# Fitting a minibinder to the UPF0102 protein Terro_0697

The starting design is a 64-residue helical minibinder lying across strands and loops of its target, the UPF0102 protein Terro_0697 from Terriglobus roseus.

Target sequence: MLALMEGSLALLERMHNRWAPLSRRPAEEQRGIDGERAAYFYLRRRGYLVVAREWTMSMLPGDVDLIAWEGEMLCFVEVKTRNDGGAFAAEFFVDEDKKAVLRRLAAAYVRQLPHVPGEMPVVATRFDVMSVYMGDGIRADVRLLRDFFR

Starting design: MPRPSTNPVVLAAAISYARDAARTVRERAGTEDGEDALEQLERLAEFFPGLPEIRELLDEVRAR

The predicted pose of the binder on its target:
Amino acid sequence: MLALMEGSLALLERMHNRWAPLSRRPAEEQRGIDGERAAYFYLRRRGYLVVAREWTMSMLPGDVDLIAWEGEMLCFVEVKTRNDGGAFAAEFFVDEDKKAVLRRLAAAYVRQLPHVPGEMPVVATRFDVMSVYMGDGIRADVRLLRDFFR
Amino acid sequence: MPRPSTNPVVLAAAISYARDAARTVRERAGTEDGEDALEQLERLAEFFPGLPEIRELLDEVRAR
Repeated sequence: MLALMEGSLALLERMHNRWAPLSRRPAEEQRGIDGERAAYFYLRRRGYLVVAREWTMSMLPGDVDLIAWEGEMLCFVEVKTRNDGGAFAAEFFVDEDKKAVLRRLAAAYVRQLPHVPGEMPVVATRFDVMSVYMGDGIRADVRLLRDFFR
Repeated sequence: MPRPSTNPVVLAAAISYARDAARTVRERAGTEDGEDALEQLERLAEFFPGLPEIRELLDEVRAR
């Protein structure tokens, strides 16, 4: 019996809802996930407060890889995982369509922050790009370019 | 710099994040998600040491 001991609702609340491991993912998707994890810990070590990963908003396409505060600056971070040591410009490239998606998602995130109803929240924002090279998977080479685009 | 922000949006967001994290700690106790949420709540308390609301939430979830 699940609540064998007794069954109480408090006991059931403490039991993990185990759950449900996801299907294994394709290798290239897994490298992207590992790259985002490396970027996340890189930001933590540099004093950022990461508040969201793979953030989405209903009715809007796309996601934001990481959202973090650096002090009072709200940073929307695109993470690019690379398979080789490509040139600097290629390593940080974000095309105009992706920039437009990120700007729209960032505006939605700011709008949903706590604020006085009917007023737009006033907060400084920035778009950063991170490049992550996983190599053999032992150490990640992480690079951050602050304020890469508007 | 530990000085709390004067921007009310930042302060309100911090409290909202802390409330969400504390709820996750309670709802996902004993799981990796609950442990991650507790760590996040601890980081929020360190990042905003002048917001007693966050410390109170941390103390409440630790008492359980």

The binder's opening loop hydrogen bonds to target Glu72 and Val122. Its first helix rests on target Val51, Trp69, Leu113, Pro114 and Pro121, while its second covers target Arg44 and Leu49.

All structures and outcomes here are computed, and none has been confirmed by experiment. Each trial mutates the binder's parent sequence, meaning the best design so far, and is compared with it.

## The second helix and its neighbours

Problem: What do Val9Ile, Arg43Gln, Leu44Arg and Phe48Val do together? Val9 rests on target Leu113 and Pro121, and Arg43 on target Arg44. Leu44 covers target Leu49, which Phe48 grazes.

Solution: Predicted binding is far weaker, and the parent sequence stays. No reliable pose emerges, so new contacts cannot be read. A charge against the greasy target Leu49 is one plausible cause.

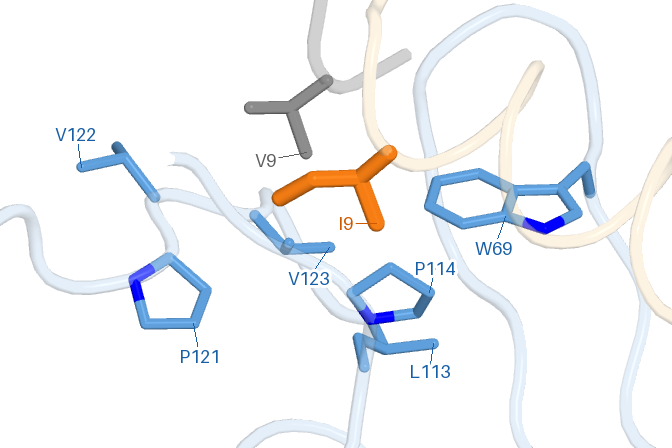
Val9Ile near target Leu113 and Pro121, with the old side chain gray, the new one orange and target residues blue. Only one of the repeated predictions is pictured each time, with dashes for its possible hydrogen bonds; the description keeps to bonds found in a majority of the models.

Problem: How do Glu39Ala and Leu44Phe fare? Glu39 forms a salt bridge with target Arg44, and Leu44 contacts target Leu49.

Solution: The modelled interface deteriorates sharply, so both are dropped. Again the pose is uncertain. Position 44 may lack room for a ring, though the mutations cannot be judged separately.

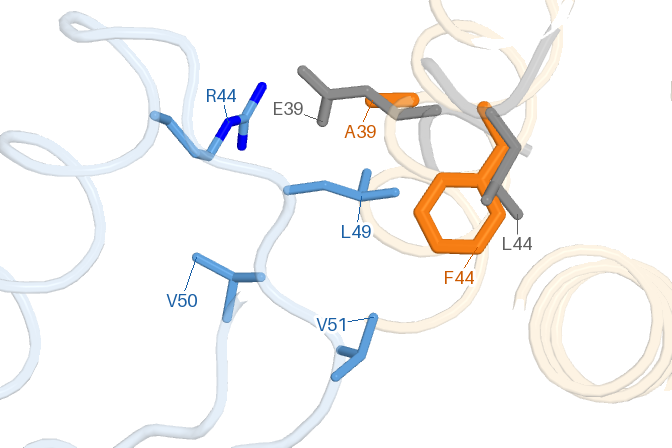
Leu44Phe and Glu39Ala with target Arg44 and Leu49.

Problem: Can Asp36Gln and Ala37Gly matter, when neither original residue steadily touches the target?

Solution: Predicted binding is stronger, and both enter the parent sequence. The new residues make no steady contact either, so contacts do not explain the gain.

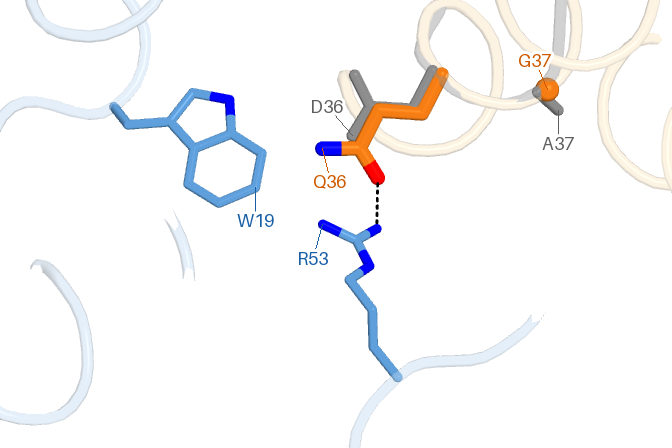
Asp36Gln and Ala37Gly with target Trp19 and Arg53, the old binder laid onto the new pose.

Problem: What follows from Ser5Pro, Gln36Glu, Arg43Leu and Phe47Leu? Ser5 brushes target Glu72, Gln36 is free, Arg43 lies against the like-charged target Arg44, and Phe47 covers target Leu49.

Solution: The set is expected to enhance affinity and is carried forward. In a shifted pose, both leucines meet target Leu49, while Glu36 hydrogen bonds to target Tyr40 and pairs with target Arg53. Trading charge repulsion for nonpolar packing may contribute.

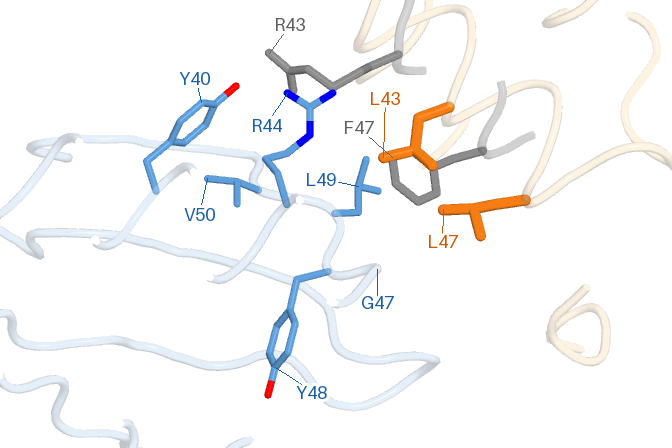
Phe47Leu and Arg43Leu with target Arg44 and Leu49.

## Around target Trp69, Gly71 and Leu49

Problem: What about Ala14Leu and Phe48Tyr, at two positions now without steady target contact?

Solution: The predicted effect is positive, and both are kept. The binder shifts, and Leu14 takes over packing on target Trp69 from binder Tyr17. The new Tyr48 lies against target Gly71 and hydrogen bonds to its backbone. Added bulk and a hydroxyl probably let these positions reach the surface.

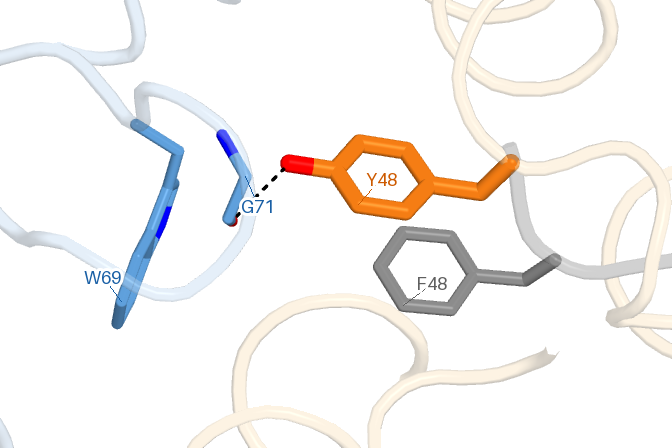
Phe48Tyr with target Trp69 and Gly71.

Problem: Do Thr6Lys and Glu39Ser change things? Thr6 bonds to target Glu72 through its backbone, and Glu39 pairs with target Arg44.

Solution: Predicted binding holds about level, leaving the parent sequence unchanged. Lys6 keeps the backbone bond, and Ser39 hydrogen bonds to target Arg44 in a shifted pose. The salt bridge appears dispensable.

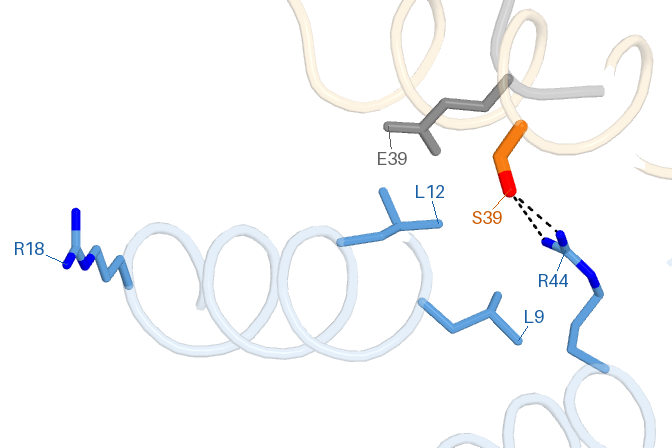
Glu39Ser with target Arg44.

Problem: What comes of Leu44Thr and Leu51Ile? Leu44 sits on target Leu49, while Leu51 has no steady partner.

Solution: This is a predicted gain, and both join the parent sequence. Thr44 still touches target Leu49, Ile51 stays free, and a shift brings binder Tyr48 onto that leucine too. A smaller residue at 44 may make room, consistent with the earlier losses involving arginine and phenylalanine.

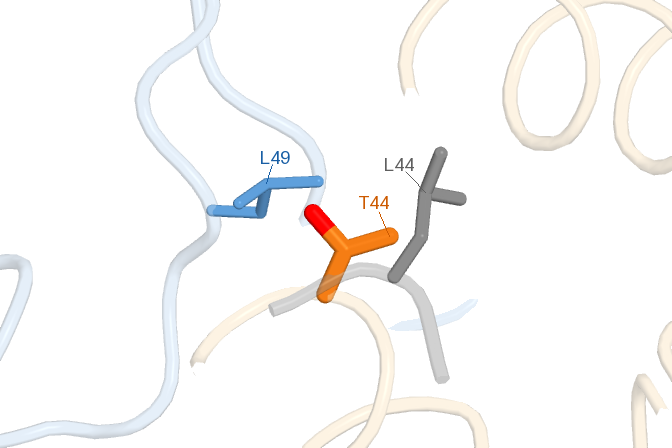
Leu44Thr with target Leu49.

## Along both helices

Problem: How does the interface respond to Pro5His and Ser16Trp? Pro5 now rests on target Glu72, and Ser16 skims target Pro114.

Solution: The predicted effect is neutral, and neither is kept. Trp16 reaches target Met5 and Pro114, but His5 only grazes target Glu72, and binder Thr6 loses a hydrogen bond there. These changes may cancel.

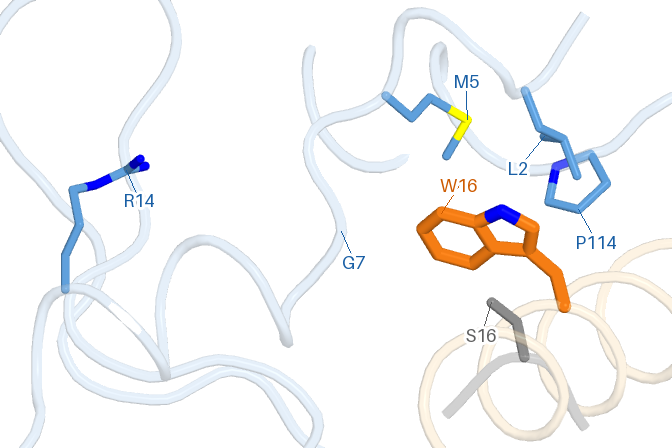
Ser16Trp with target Met5 and Pro114.

Problem: What happens with Pro5Lys, Leu14Tyr, Glu39Tyr and Gln40Val? Pro5 contacts target Glu72, Leu14 covers target Trp69, and Glu39 now just brushes target Arg44. Gln40 hydrogen bonds to target Tyr40 and the backbone of target Val50.

Solution: A large predicted loss rules the set out. Both tyrosines find backbone hydrogen bonds, but Val40, now on target Leu49, cannot make glutamine's. The shifted pose also breaks binder Thr6's bonds to target Glu72. The lost anchors probably outweigh the additions.

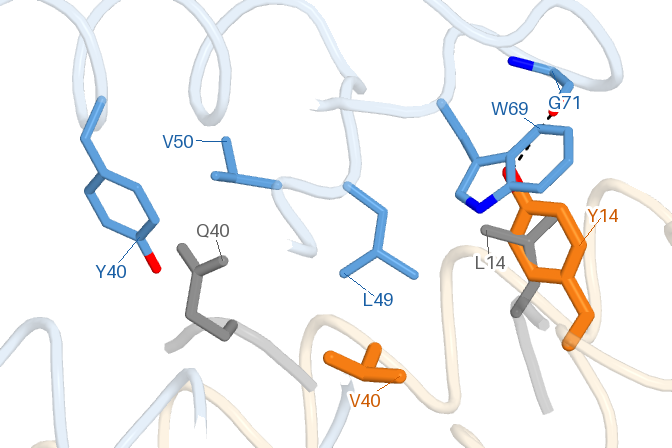
Leu14Tyr and Gln40Val with target Tyr40, Val50, Trp69 and Gly71.

Problem: Where do Asp20Glu and Leu47Phe lead? Asp20 has no steady contact, and Leu47 lies on target Gly47 and Leu49.

Solution: Predicted binding barely moves, and the parent sequence stands. Glu20 grazes target Ser8. Phe47 adds target Tyr48 to its contacts, while binder Leu43 slips off target Leu49. Either sizeable nonpolar residue seems to suit position 47.

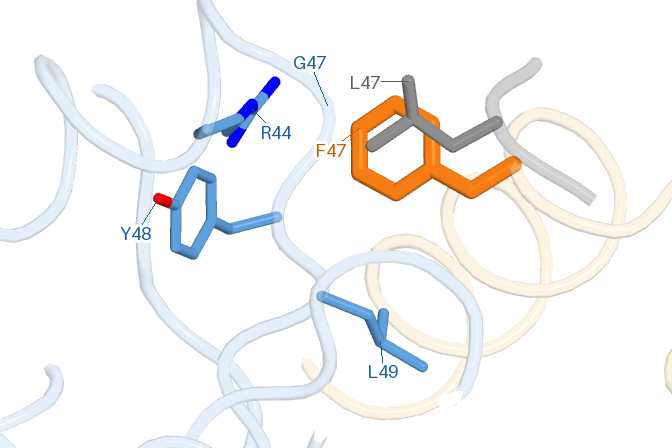
Leu47Phe with target Gly47, Tyr48 and Leu49.

Problem: What do Val9Trp, Val10Ile, Tyr17Ile and Asp20Lys bring? Val9 touches target Leu113 and Pro121, Val10 target Trp69 and Glu72, and Tyr17 target Leu49 and Val51. Asp20 is free.

Solution: They are expected to reduce affinity greatly and are discarded. Trp9 spreads along the target loop from Pro114 to Pro121, but binder Thr6 and Asn7 lose their bonds to target Glu72. Ile10 keeps its partners, while Ile17 retains only target Val51. The bulky tryptophan may lever the binder's opening loop away.

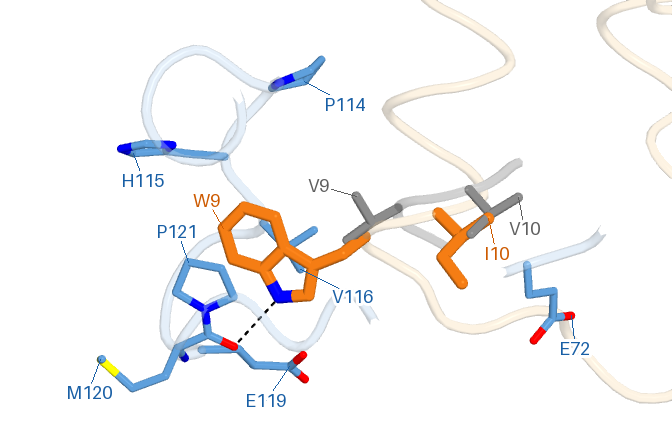
Val9Trp and Val10Ile with target Glu72, Pro114, Met120 and Pro121.

Problem: Do Glu36Leu and Gly37Tyr make a difference? Neither original residue holds a steady contact in the current pose.

Solution: The modelled interface is essentially as good as before, and neither is adopted. Leu36 skims target Leu11 and Tyr40, and Tyr37 finds no steady partner. Both positions appear peripheral.

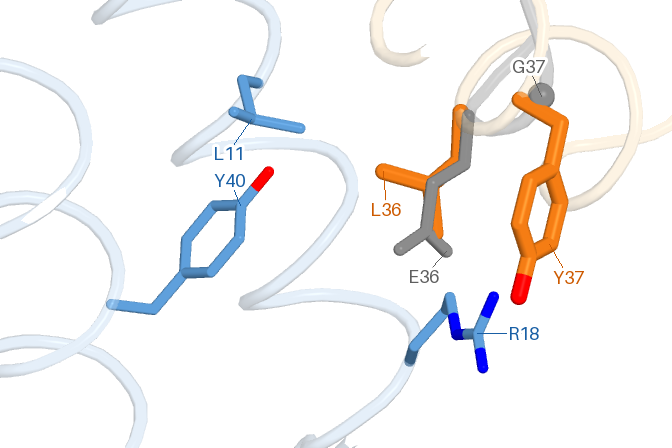
Glu36Leu and Gly37Tyr with target Leu11 and Tyr40, the old binder laid onto the new pose.

Problem: How about Glu36Gln, Gln40Tyr, Leu47Val and Tyr48Phe? Glu36 is free, and Gln40 bonds to target Tyr40 and Val50. Leu47 contacts target Gly47 and Leu49, and binder Tyr48 bonds to target Gly71.

Solution: Predicted binding is weaker, so the parent sequence remains. The new tyrosine keeps only the bond to target Val50, Val47 hardly reaches the surface, and Phe48 packs without a hydrogen bond. Binder Leu14 also leaves target Trp69. Any of these could contribute.

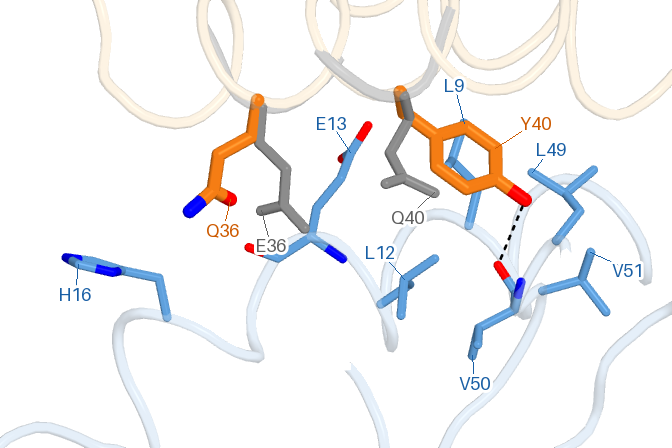
Gln40Tyr and Glu36Gln with target Leu49 and Val50, the old binder laid onto the new pose.

## The opening loop and the strand surface

Problem: What results from Pro5Phe and Leu43Lys? Pro5 rests on target Glu72, and Leu43 on target Arg44 and Leu49.

Solution: There is no clear predicted change, and neither is retained. Both preserve their packing, and Lys43 also bonds to the backbone of target Arg44. Lysine's carbon chain probably stands in for leucine, so a positive charge can be tolerated here.

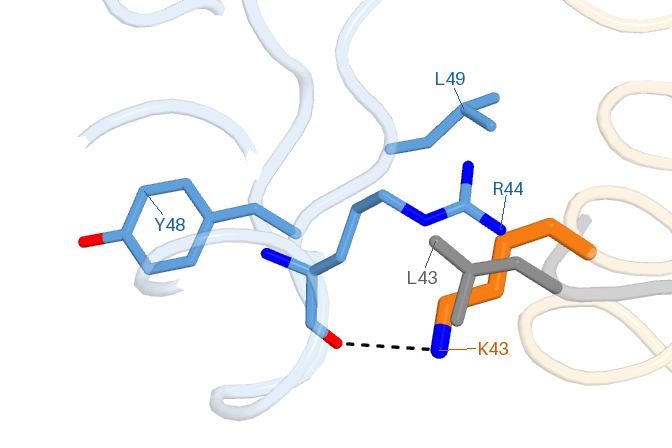
Leu43Lys with target Arg44 and Leu49.

Problem: What is the effect of Thr6Lys with Ala45Val? Thr6 bonds to target Glu72 through both backbone and side chain, while Ala45 is free.

Solution: Expected affinity stays much the same, as does the parent sequence. Lys6 keeps only the backbone bond, which may be the one that matters. Val45 makes no steady contact.

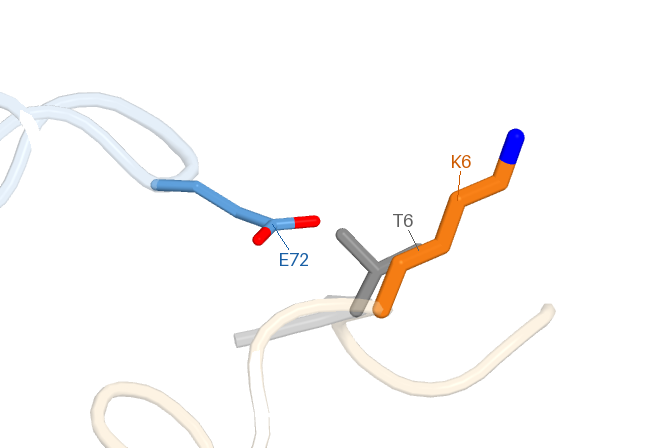
Thr6Lys with target Glu72.

Problem: How do Pro5Lys, Glu32Gln, Glu39Lys and Leu47Gln play out? Pro5 touches target Glu72, Glu32 is free, Glu39 grazes target Arg44, and Leu47 covers target Gly47 and Leu49.

Solution: The predicted effect is negative, and all are dropped. Gln47 adds bonds to the target backbone, but Lys5 only brushes target Glu72 and binder Thr6 detaches from it. That loss, or a polar group on a greasy patch, may be responsible.

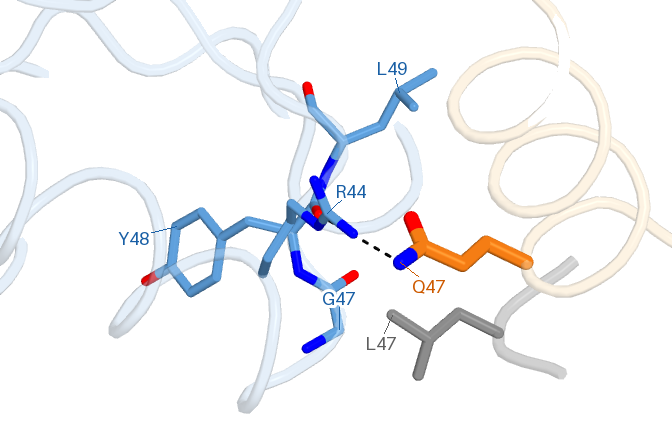
Leu47Gln with target Gly47, Tyr48 and Leu49.

Problem: What do Leu14Phe and Tyr17Asp do? Leu14 lies on target Trp69, and Tyr17 on target Leu49 and Val51.

Solution: The modelled interface deteriorates, and the pair is rejected. Phe14 touches target Leu49 and Trp69, but Asp17 scarcely reaches the surface, and binder Tyr48 leaves target Gly71. A short, charged side chain is probably a poor cover for these nonpolar residues.

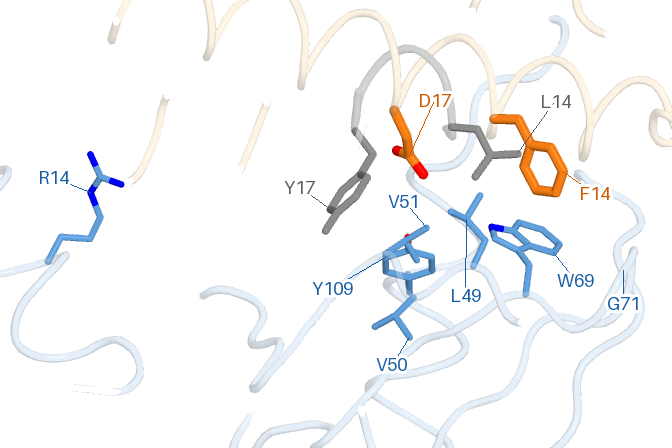
Tyr17Asp and Leu14Phe with target Leu49, Val51, Trp69 and Gly71.

Problem: What follows from Thr6Arg and Thr24Glu? Thr6 bonds to target Glu72, and Thr24 has no steady contact.

Solution: Predicted binding is about equal, so neither is carried forward. Glu24 stays free, and Arg6, like lysine, keeps the backbone bond without forming a salt bridge.

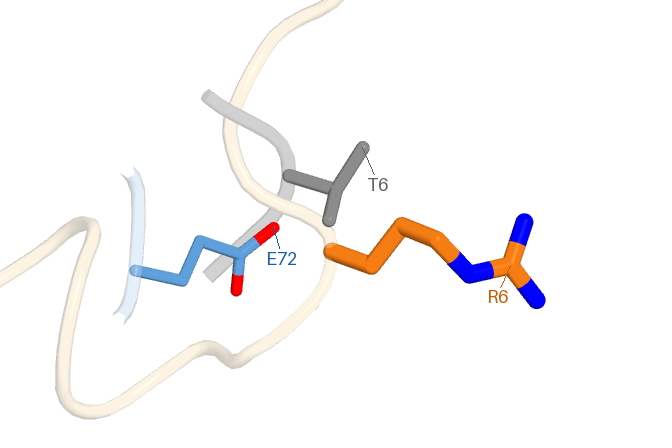
Thr6Arg with target Glu72.

## What this target wants

The best design comes from the Leu44Thr and Leu51Ile trial. It has a confidently modelled interface and far stronger predicted binding than the start, from which it differs by Ser5Pro, Ala14Leu, Asp36Glu, Ala37Gly, Arg43Leu, Leu44Thr, Phe47Leu, Phe48Tyr and Leu51Ile.

Final design: MPRPPTNPVVLAALISYARDAARTVRERAGTEDGEEGLEQLELTAELYPGIPEIRELLDEVRAR

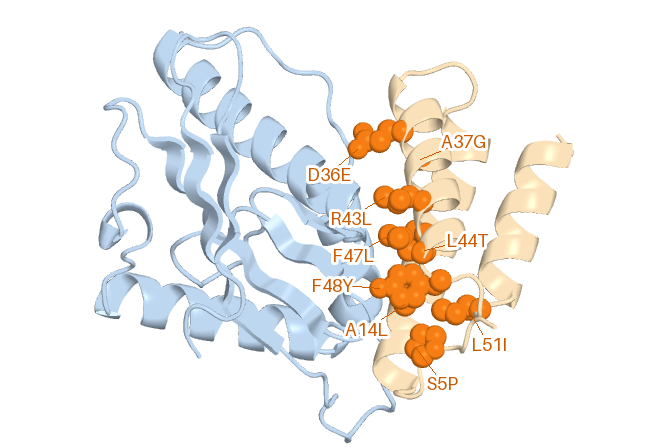
The final complex, with the target pale blue, the binder pale orange and side chains that differ from the start as orange spheres.

The predictions favor nonpolar cover over target Leu49, Val51 and Trp69. On the binder, that means valine at 10, leucine at 14, tyrosine at 17, leucine or lysine at 43, a compact threonine at 44, and leucine or phenylalanine at 47. Val9 extends this cover to target Leu113 and Pro121.

They also favor hydrogen bonds around that patch: binder Gln40 to target Tyr40 and Val50, binder Tyr48 to target Gly71, and the backbone of binder positions 6 and 7 to target Glu72. The side chains at 6 and 36 can vary.

Since mutations came in groups, the warnings are tentative. The predictions argue against bulk at 9 or 44, losing the ring at 17, replacing Gln40, and valine or glutamine at 47. Above all, they discourage gaining contacts at the cost of the backbone hold on target Glu72.